# Side-chain substitutions in a nanobody against HsaB

The target is HsaB, the reductase subunit of a flavin-dependent monooxygenase from Actinomycetes: MTDTLTGTDLPELDPTLMRHVLGHFATGVVAITGIDPETGQPTGLAANSFTSVSLDPPLIAFCVAATSTSWPRVRAAGRYVVNILAAAQEPVCRQLAARGADKFQGLDWTPSPLGAPVLGECLAWIEAEPQAEHEAGDHTIVVSRVRSLHATDRDPLVFFRGRYGSLGTPR

The starting binder is a nanobody (VHH): QLQLVESGGGLVQAGGSMRLSCAASRNIKNYLVGWHRQAPGKQRELVAHIDGGSTDYADSVKGRFTISRDNTKNTVYLQMNSLKVEDTAVYYCAAEKDFGMDIYWGQGTQVTVSS

Folding the sequences together gives this model.
Amino acid sequence: MTDTLTGTDLPELDPTLMRHVLGHFATGVVAITGIDPETGQPTGLAANSFTSVSLDPPLIAFCVAATSTSWPRVRAAGRYVVNILAAAQEPVCRQLAARGADKFQGLDWTPSPLGAPVLGECLAWIEAEPQAEHEAGDHTIVVSRVRSLHATDRDPLVFFRGRYGSLGTPR
Amino acid sequence: QLQLVESGGGLVQAGGSMRLSCAASRNIKNYLVGWHRQAPGKQRELVAHIDGGSTDYADSVKGRFTISRDNTKNTVYLQMNSLKVEDTAVYYCAAEKDFGMDIYWGQGTQVTVSS
Repeated sequence: MTDTLTGTDLPELDPTLMRHVLGHFATGVVAITGIDPETGQPTGLAANSFTSVSLDPPLIAFCVAATSTSWPRVRAAGRYVVNILAAAQEPVCRQLAARGADKFQGLDWTPSPLGAPVLGECLAWIEAEPQAEHEAGDHTIVVSRVRSLHATDRDPLVFFRGRYGSLGTPR
Repeated sequence: QLQLVESGGGLVQAGGSMRLSCAASRNIKNYLVGWHRQAPGKQRELVAHIDGGSTDYADSVKGRFTISRDNTKNTVYLQMNSLKVEDTAVYYCAAEKDFGMDIYWGQGTQVTVSS
């Protein structure tokens, strides 16, 4: 009748299936930016694994790949901005996501109250500092304490099923 | 880190065919791999991608281009048939695992389609 009598013999999940299924959870896109303390120059990375955590105390979280070469530099700054990207900022996301690129070539930014880069024309931004890190497989979950924040009235950049998009017609 | 090298580009007459290759420095079985192109003065655009057994194509190339992979050679191919002058561009291979947020790019190969 069934081989399910050995039901603990489940196949190992393949990353393609994981990516396919998880991509059905639509997200915004963030750019996490800081001033590299070794060079004095801005740097950053893209992520779509951003979430709110707590209102009191004010906490957010995002996940970074263990292999990220940008996150160690941003973390070393000790303060950074999570920029919630606007619909028009797909090129900004692509630039920050690309390995080996000059991350800030041609990007407009201004300093936050604590001196981290706020990207021009972003939908919203959140200035934060690291509070806790948790190793989680091939990523690190970074919990951050919010220091200041601001929002504008722009449409978000959306990531869904491996593609960038924007919100549809309002209802 | 993962390195990608494109080859197979060059000059071809309109209506012709060409096959591009993207050789990876290590196993790319679990990567989403795509071909992108950038014509002078234009934004880079997705042409085709392959993820496991699933393929997808830009409307402008559907029916003319075929993406495939050979995991034993760590290579992804783009077969381009019925080429048009509008297909003239630098073609780039890209590979990623992290939902598009961390992308490895090749250096590109020029494809020029003459009328």

The site includes a helical stretch of HsaB bearing P15, T16, R19, H20 and L22, a largely nonpolar patch around target V29, A46, A47, C93 and F159, and a loop carrying target R99. The nanobody's CDR1 and CDR2 loops meet the helix, while CDR3 reaches all three regions. Both chains are numbered sequentially, without an antibody numbering scheme.

All structures and binding effects here are computed, not measured. Each trial modifies the best design so far, called the incumbent, and is compared with it.

## Trial 1: S54I and Y104D

Together, S54I and Y104D improve predicted binding, and both are carried forward. In CDR2, S54 has no lasting contact, whereas isoleucine rests against target T16 and H20. In CDR3, aspartate replaces the tyrosine's hydrogen bond to target R99 with a salt bridge. Either the added packing or the charge pairing could account for the gain.

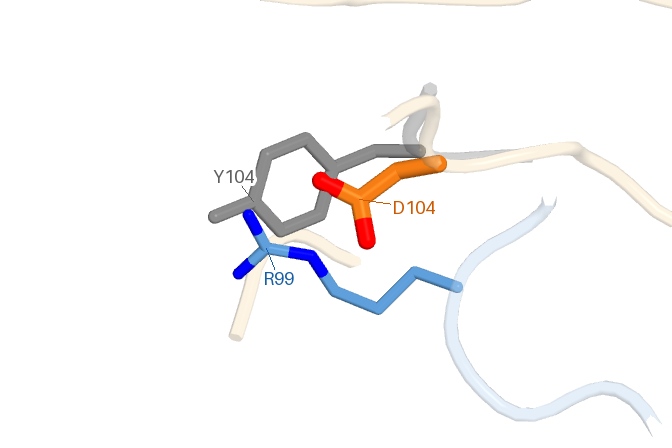
Y104D beside target R99, with the old side chain in gray, the new one in orange and the target in blue. Here and below, any dashes link polar atoms that lie close in one sampled model; a bond that most other predictions lack is treated as absent in the text.

## Trial 2: L32Q

L32Q gives a better predicted binder, which becomes the incumbent. The CDR1 leucine only grazes target R19, while glutamine lies against it, and binder N30 gains contact with target P15. A polar amide is plausibly a better neighbor for charged arginine than a hydrocarbon is.

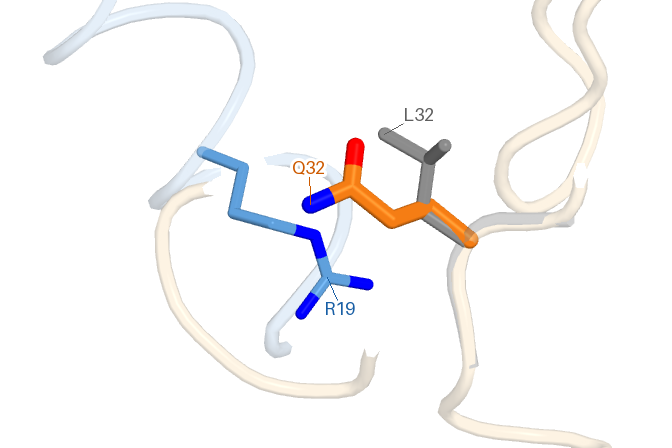
L32Q beside target R19.

## Trial 3: D51L and D104R

The combination of D51L and D104R is computed to be strongly unfavorable. Binder D51, in CDR2, hydrogen-bonds to target T16 and forms a salt bridge with target R19; leucine touches both but can make neither bond. Binder R104 meanwhile places a positive charge beside target R99. Each substitution removes a charge pair, so both may contribute.

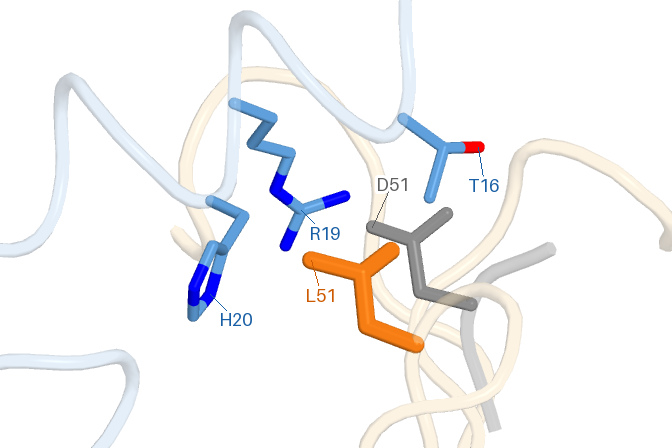
D51L with target T16, R19 and H20.

## Trial 4: G100P

G100P greatly reduces predicted binding. The CDR3 glycine only brushes target F159, and proline adds packing against target A46, A47 and N48. However, neighboring binder F99 leaves target L22 and H139 for F159 and Y164. Proline's restricted backbone may reshape the loop at a cost that outweighs the new contacts.

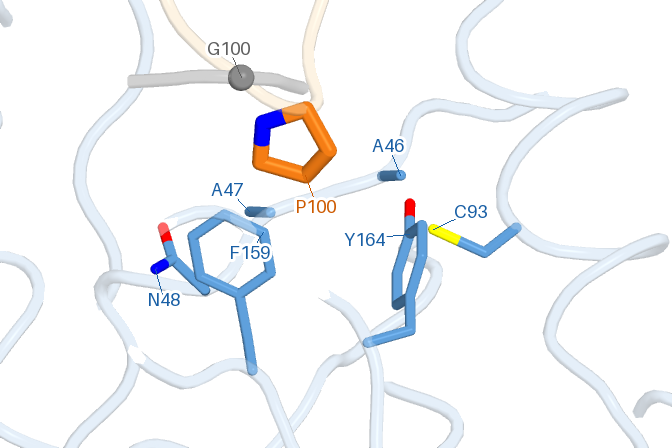
G100P among target A46, A47, N48, C93, F159 and Y164.

## Trial 5: K97I and D104Y

With K97I and D104Y, the nanobody is a poorer predicted binder. CDR3 position 97 loses its backbone hydrogen bond to target R19, and the restored tyrosine offers target R99 a hydrogen bond in place of a salt bridge. The result fits a preference for an acid at binder position 104, although it does not isolate that effect.

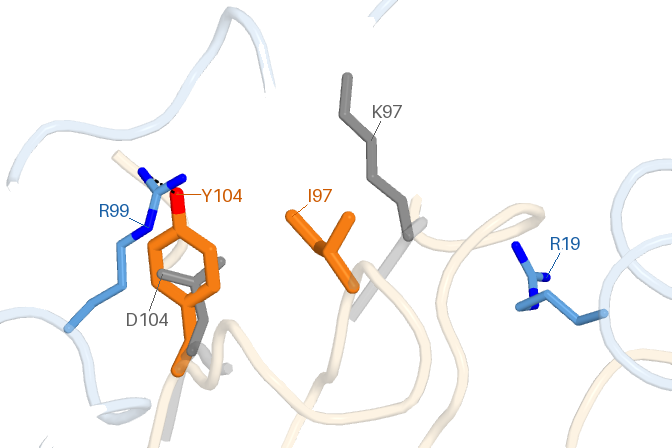
K97I and D104Y with target R19 and R99.

## Trial 6: D51W and M101W

Predicted binding is sharply reduced by D51W with M101W. In the incumbent, D51 pairs with target R19, and M101 of CDR3 nestles among target V29, A46, A47, N48, C93 and F159. The variant cannot be placed reliably on HsaB, so its contacts are unknown. Tryptophan may be too bulky at either position.

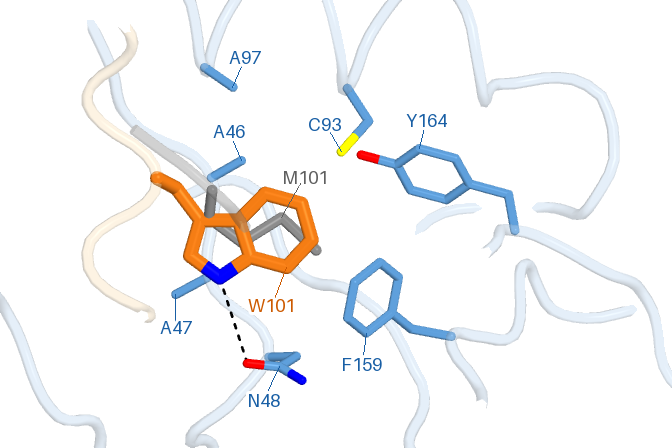
M101W with target A46, A47, N48, C93, A97, F159 and Y164.

## Trial 7: F99G

F99G yields a much poorer predicted binder. The CDR3 phenylalanine lies against target L22 and H139, whereas glycine makes only glancing contact with target F159. Binder K97 also loses its backbone hydrogen bond to target R19. The ring probably both fills space at the interface and steadies the surrounding loop.

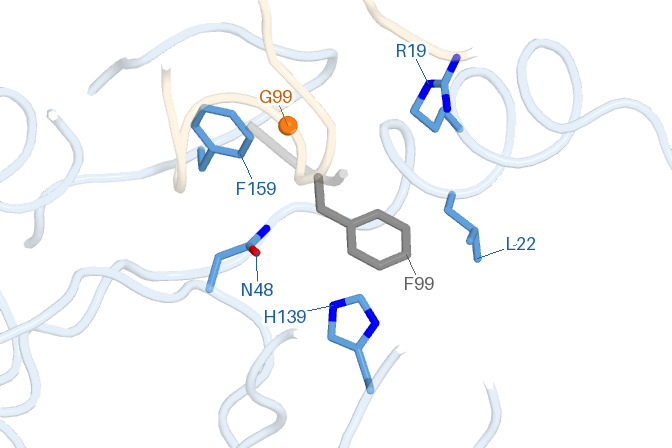
F99G with target R19, L22, N48, H139 and F159.

## Trial 8: G52H and D56W

Introducing G52H and D56W into CDR2 is computed to be highly unfavorable. Beforehand, binder G52 sits just within reach of target T16, and binder D56 forms a salt bridge with target R163. No dependable binding arrangement emerges for the variant. Crowding by histidine and loss of the acid are both possible causes.

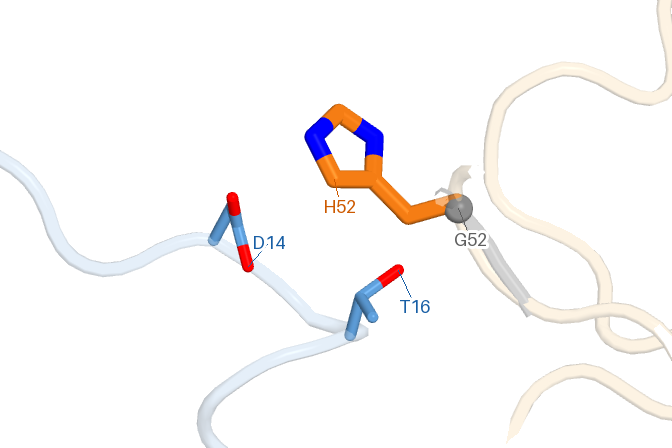
G52H near target D14 and T16, with the variant laid onto the earlier design's pose.

## Trial 9: D98S

D98S reduces predicted binding. In CDR3, both residues lightly touch target A65 and H139, and only aspartate also brushes target R19. The cost may be partly indirect, since binder K97 loses its backbone hydrogen bond to that arginine and binder F99 shifts from target L22 toward V29 and A47.

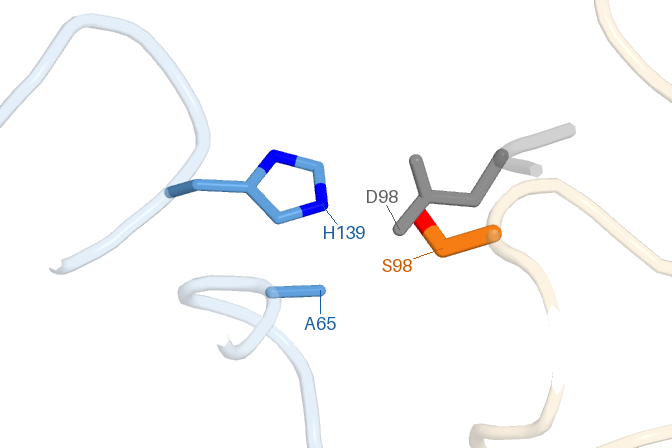
D98S beside target A65 and H139.

## Trial 10: M101I and I103F

Pairing M101I with I103F makes a far poorer predicted binder. The incumbent's M101 occupies the nonpolar patch, while its I103 makes backbone-to-backbone hydrogen bonds with target A97 and R99. The variant's placement is too uncertain to assign contacts, though either change in side-chain shape could disturb the seating of CDR3.

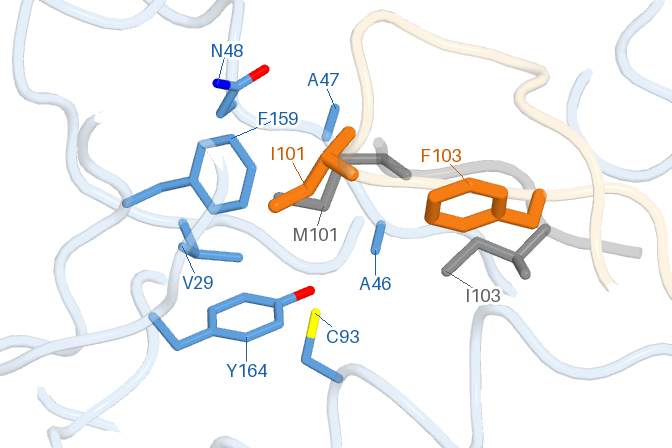
M101I and I103F with target V29, A46, A47, N48, C93, F159 and Y164.

## Trial 11: D51R

On its own, D51R greatly reduces predicted binding. It replaces the acid that engages target T16 and R19 with a longer, positive side chain, and no trustworthy complex results. Repulsion from target R19 is a likely cause, perhaps compounded by size.

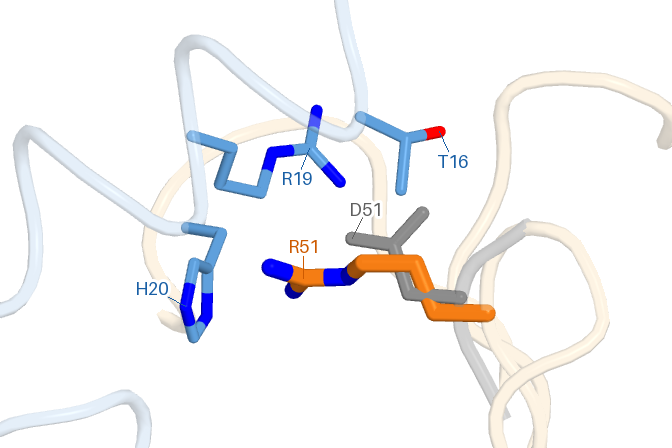
D51R with target T16, R19 and H20.

## Trial 12: N30L and F99Q

N30L with F99Q is computed to be very unfavorable. CDR1 position 30 keeps its backbone hydrogen bond to target R19 but loses contact with target P15. Binder Q99 hydrogen-bonds to the backbone of target R19 and touches F159, giving up the ring's packing against target L22 and H139. Given the F99G result, losing the ring is a plausible cause, although N30L may contribute.

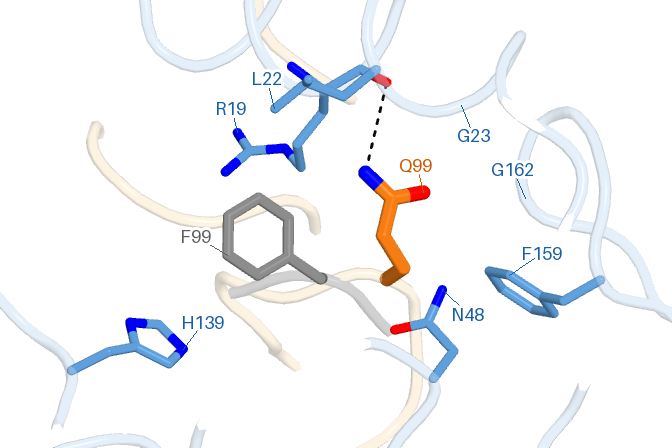
F99Q with target R19, L22, G23, N48, H139, F159 and G162.

## Trial 13: H49K and M101I

Predicted binding is reduced when H49K accompanies M101I. In CDR2, lysine gains a hydrogen bond to the backbone of target G162, where histidine has no persistent partner. Binder I101, however, lies against target A65 and S68, away from the methionine's patch, and the nanobody shifts on the target. Shorter, branched isoleucine may be unable to reach where flexible methionine does.

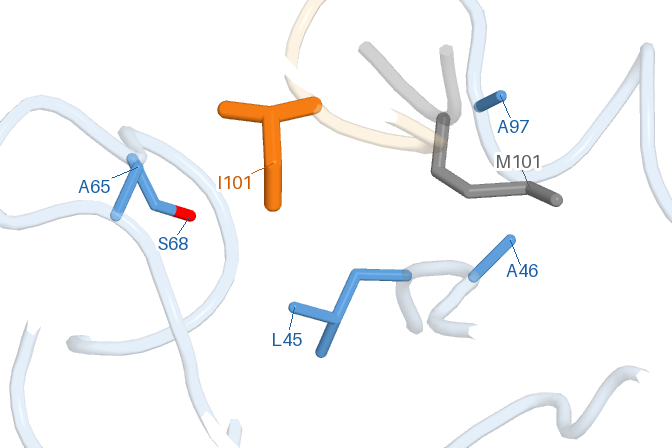
M101I with target L45, A46, A65, S68 and A97, the old binder laid onto the new pose.

## Trial 14: F99N and G100A

The adjacent substitutions F99N and G100A produce a much poorer predicted binder. Both new residues contact target F159, but the phenylalanine's packing against target L22 and H139 is gone. A small polar residue may be an inadequate replacement for the ring, and alanine may also restrict the loop.

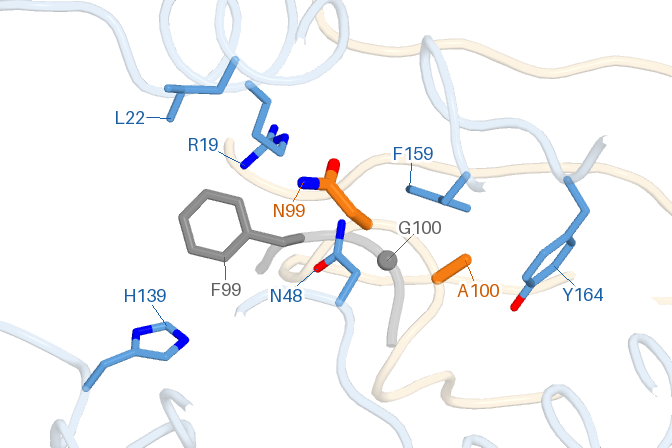
F99N and G100A with target R19, L22, N48, H139, F159 and Y164.

## Trial 15: M101I and D104Y

Combining M101I with D104Y strongly reduces predicted binding. Isoleucine again leaves the nonpolar patch for target A65 and S68, while tyrosine forfeits the salt bridge to target R99. Binder F99 also moves off target L22 and H139. Disturbing both packing and charge pairing in CDR3 may explain the size of the loss.

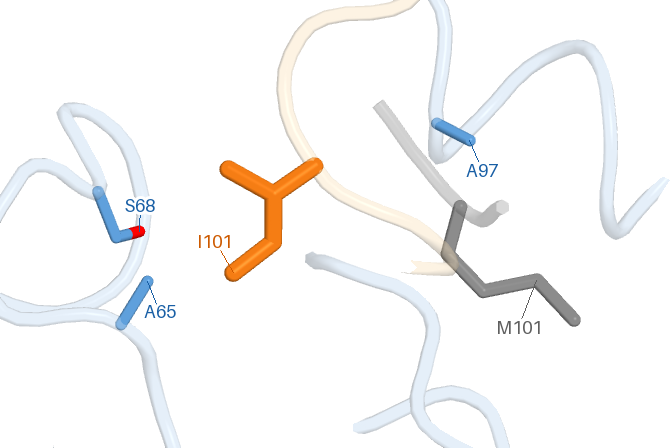
M101I with target A65, S68 and A97, the old binder laid onto the new pose.

## Trial 16: Y57F and E96D

Y57F with E96D is computed to be favorable, and both substitutions enter the incumbent. CDR2 position 57 only skims target R163 with either ring, and neither acid at CDR3 position 96 holds a stable target contact. The contacts do not explain this gain.

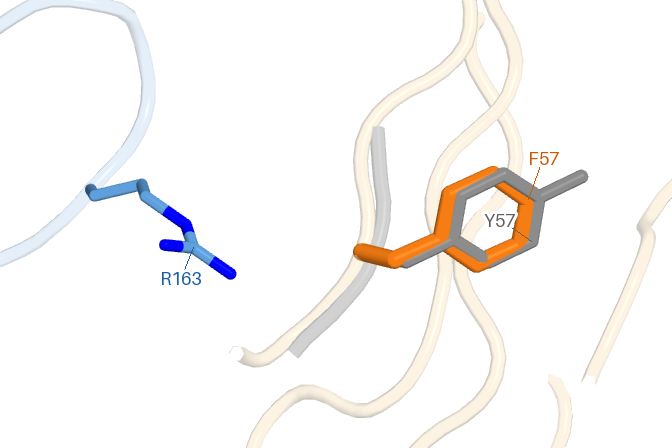
Y57F beside target R163.

## Trial 17: G52R

G52R leaves predicted binding greatly reduced. Where the CDR2 glycine scarcely meets target T16, arginine presses against it and forms a salt bridge with target D14. Yet target R19 loses its packing with binder Q32 and its backbone hydrogen bond with binder D98. A large side chain here may disrupt more than its new charge pair repays.

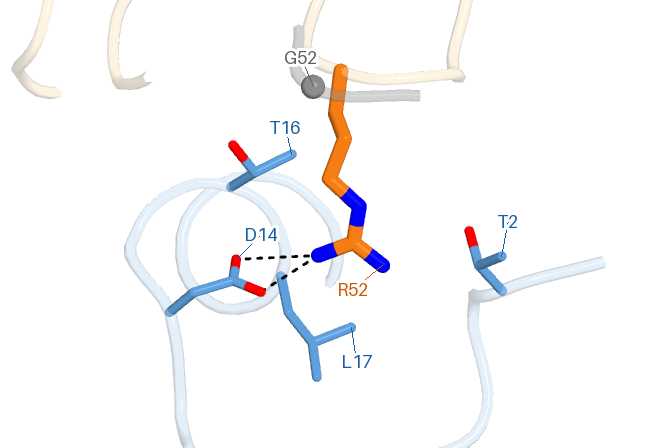
G52R with target T2, D14, T16 and L17.

## The final design

The best design is that of trial 16, which carries L32Q, S54I, Y57F, E96D and Y104D. It is a far better predicted binder than the starting nanobody, and its interface is modelled with confidence.

Its sequence is: QLQLVESGGGLVQAGGSMRLSCAASRNIKNYQVGWHRQAPGKQRELVAHIDGGITDFADSVKGRFTISRDNTKNTVYLQMNSLKVEDTAVYYCAADKDFGMDIDWGQGTQVTVSS

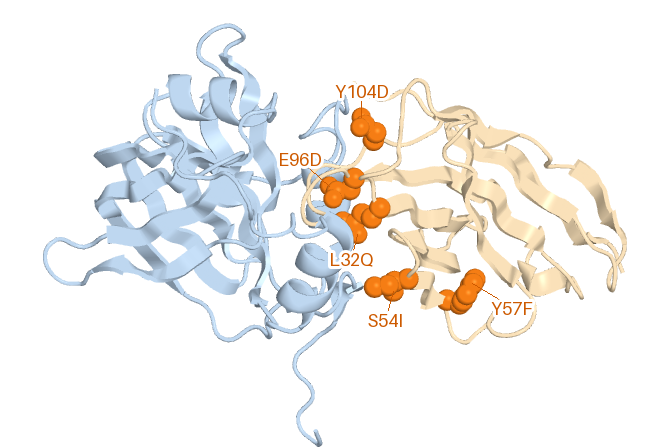
The final complex, with the target in pale blue, the binder in pale orange and the side chains that differ from the start as orange spheres.

## What HsaB asks of a binder

The predictions favor a CDR3 with a nonpolar center: an aromatic F99 against target L22 and H139, a flexible G100, and an unbranched M101 reaching the patch around target A46 and F159. Beside these, binder I103 pairs with the target backbone.

Around that center, they favor acids facing the target's arginines, with binder D51 at target R19 and binder D102 and D104 at target R99. Binder D56 likewise pairs with target R163, although of these acids only D51 is tested alone. Glutamine at binder position 32 and aspartate at 98 also appear to support the contacts around target R19. The evidence for binder I54, F57 and D96 comes only from paired substitutions.

The predictions argue against positive charges facing target R19 or R99 from binder positions 51 and 104, bulky residues at binder position 52, loss of the ring at 99, proline at 100 and, probably, branched or oversized side chains at 101. A new contact seems worth little here if it displaces the packing of CDR3 or the interactions around target R19.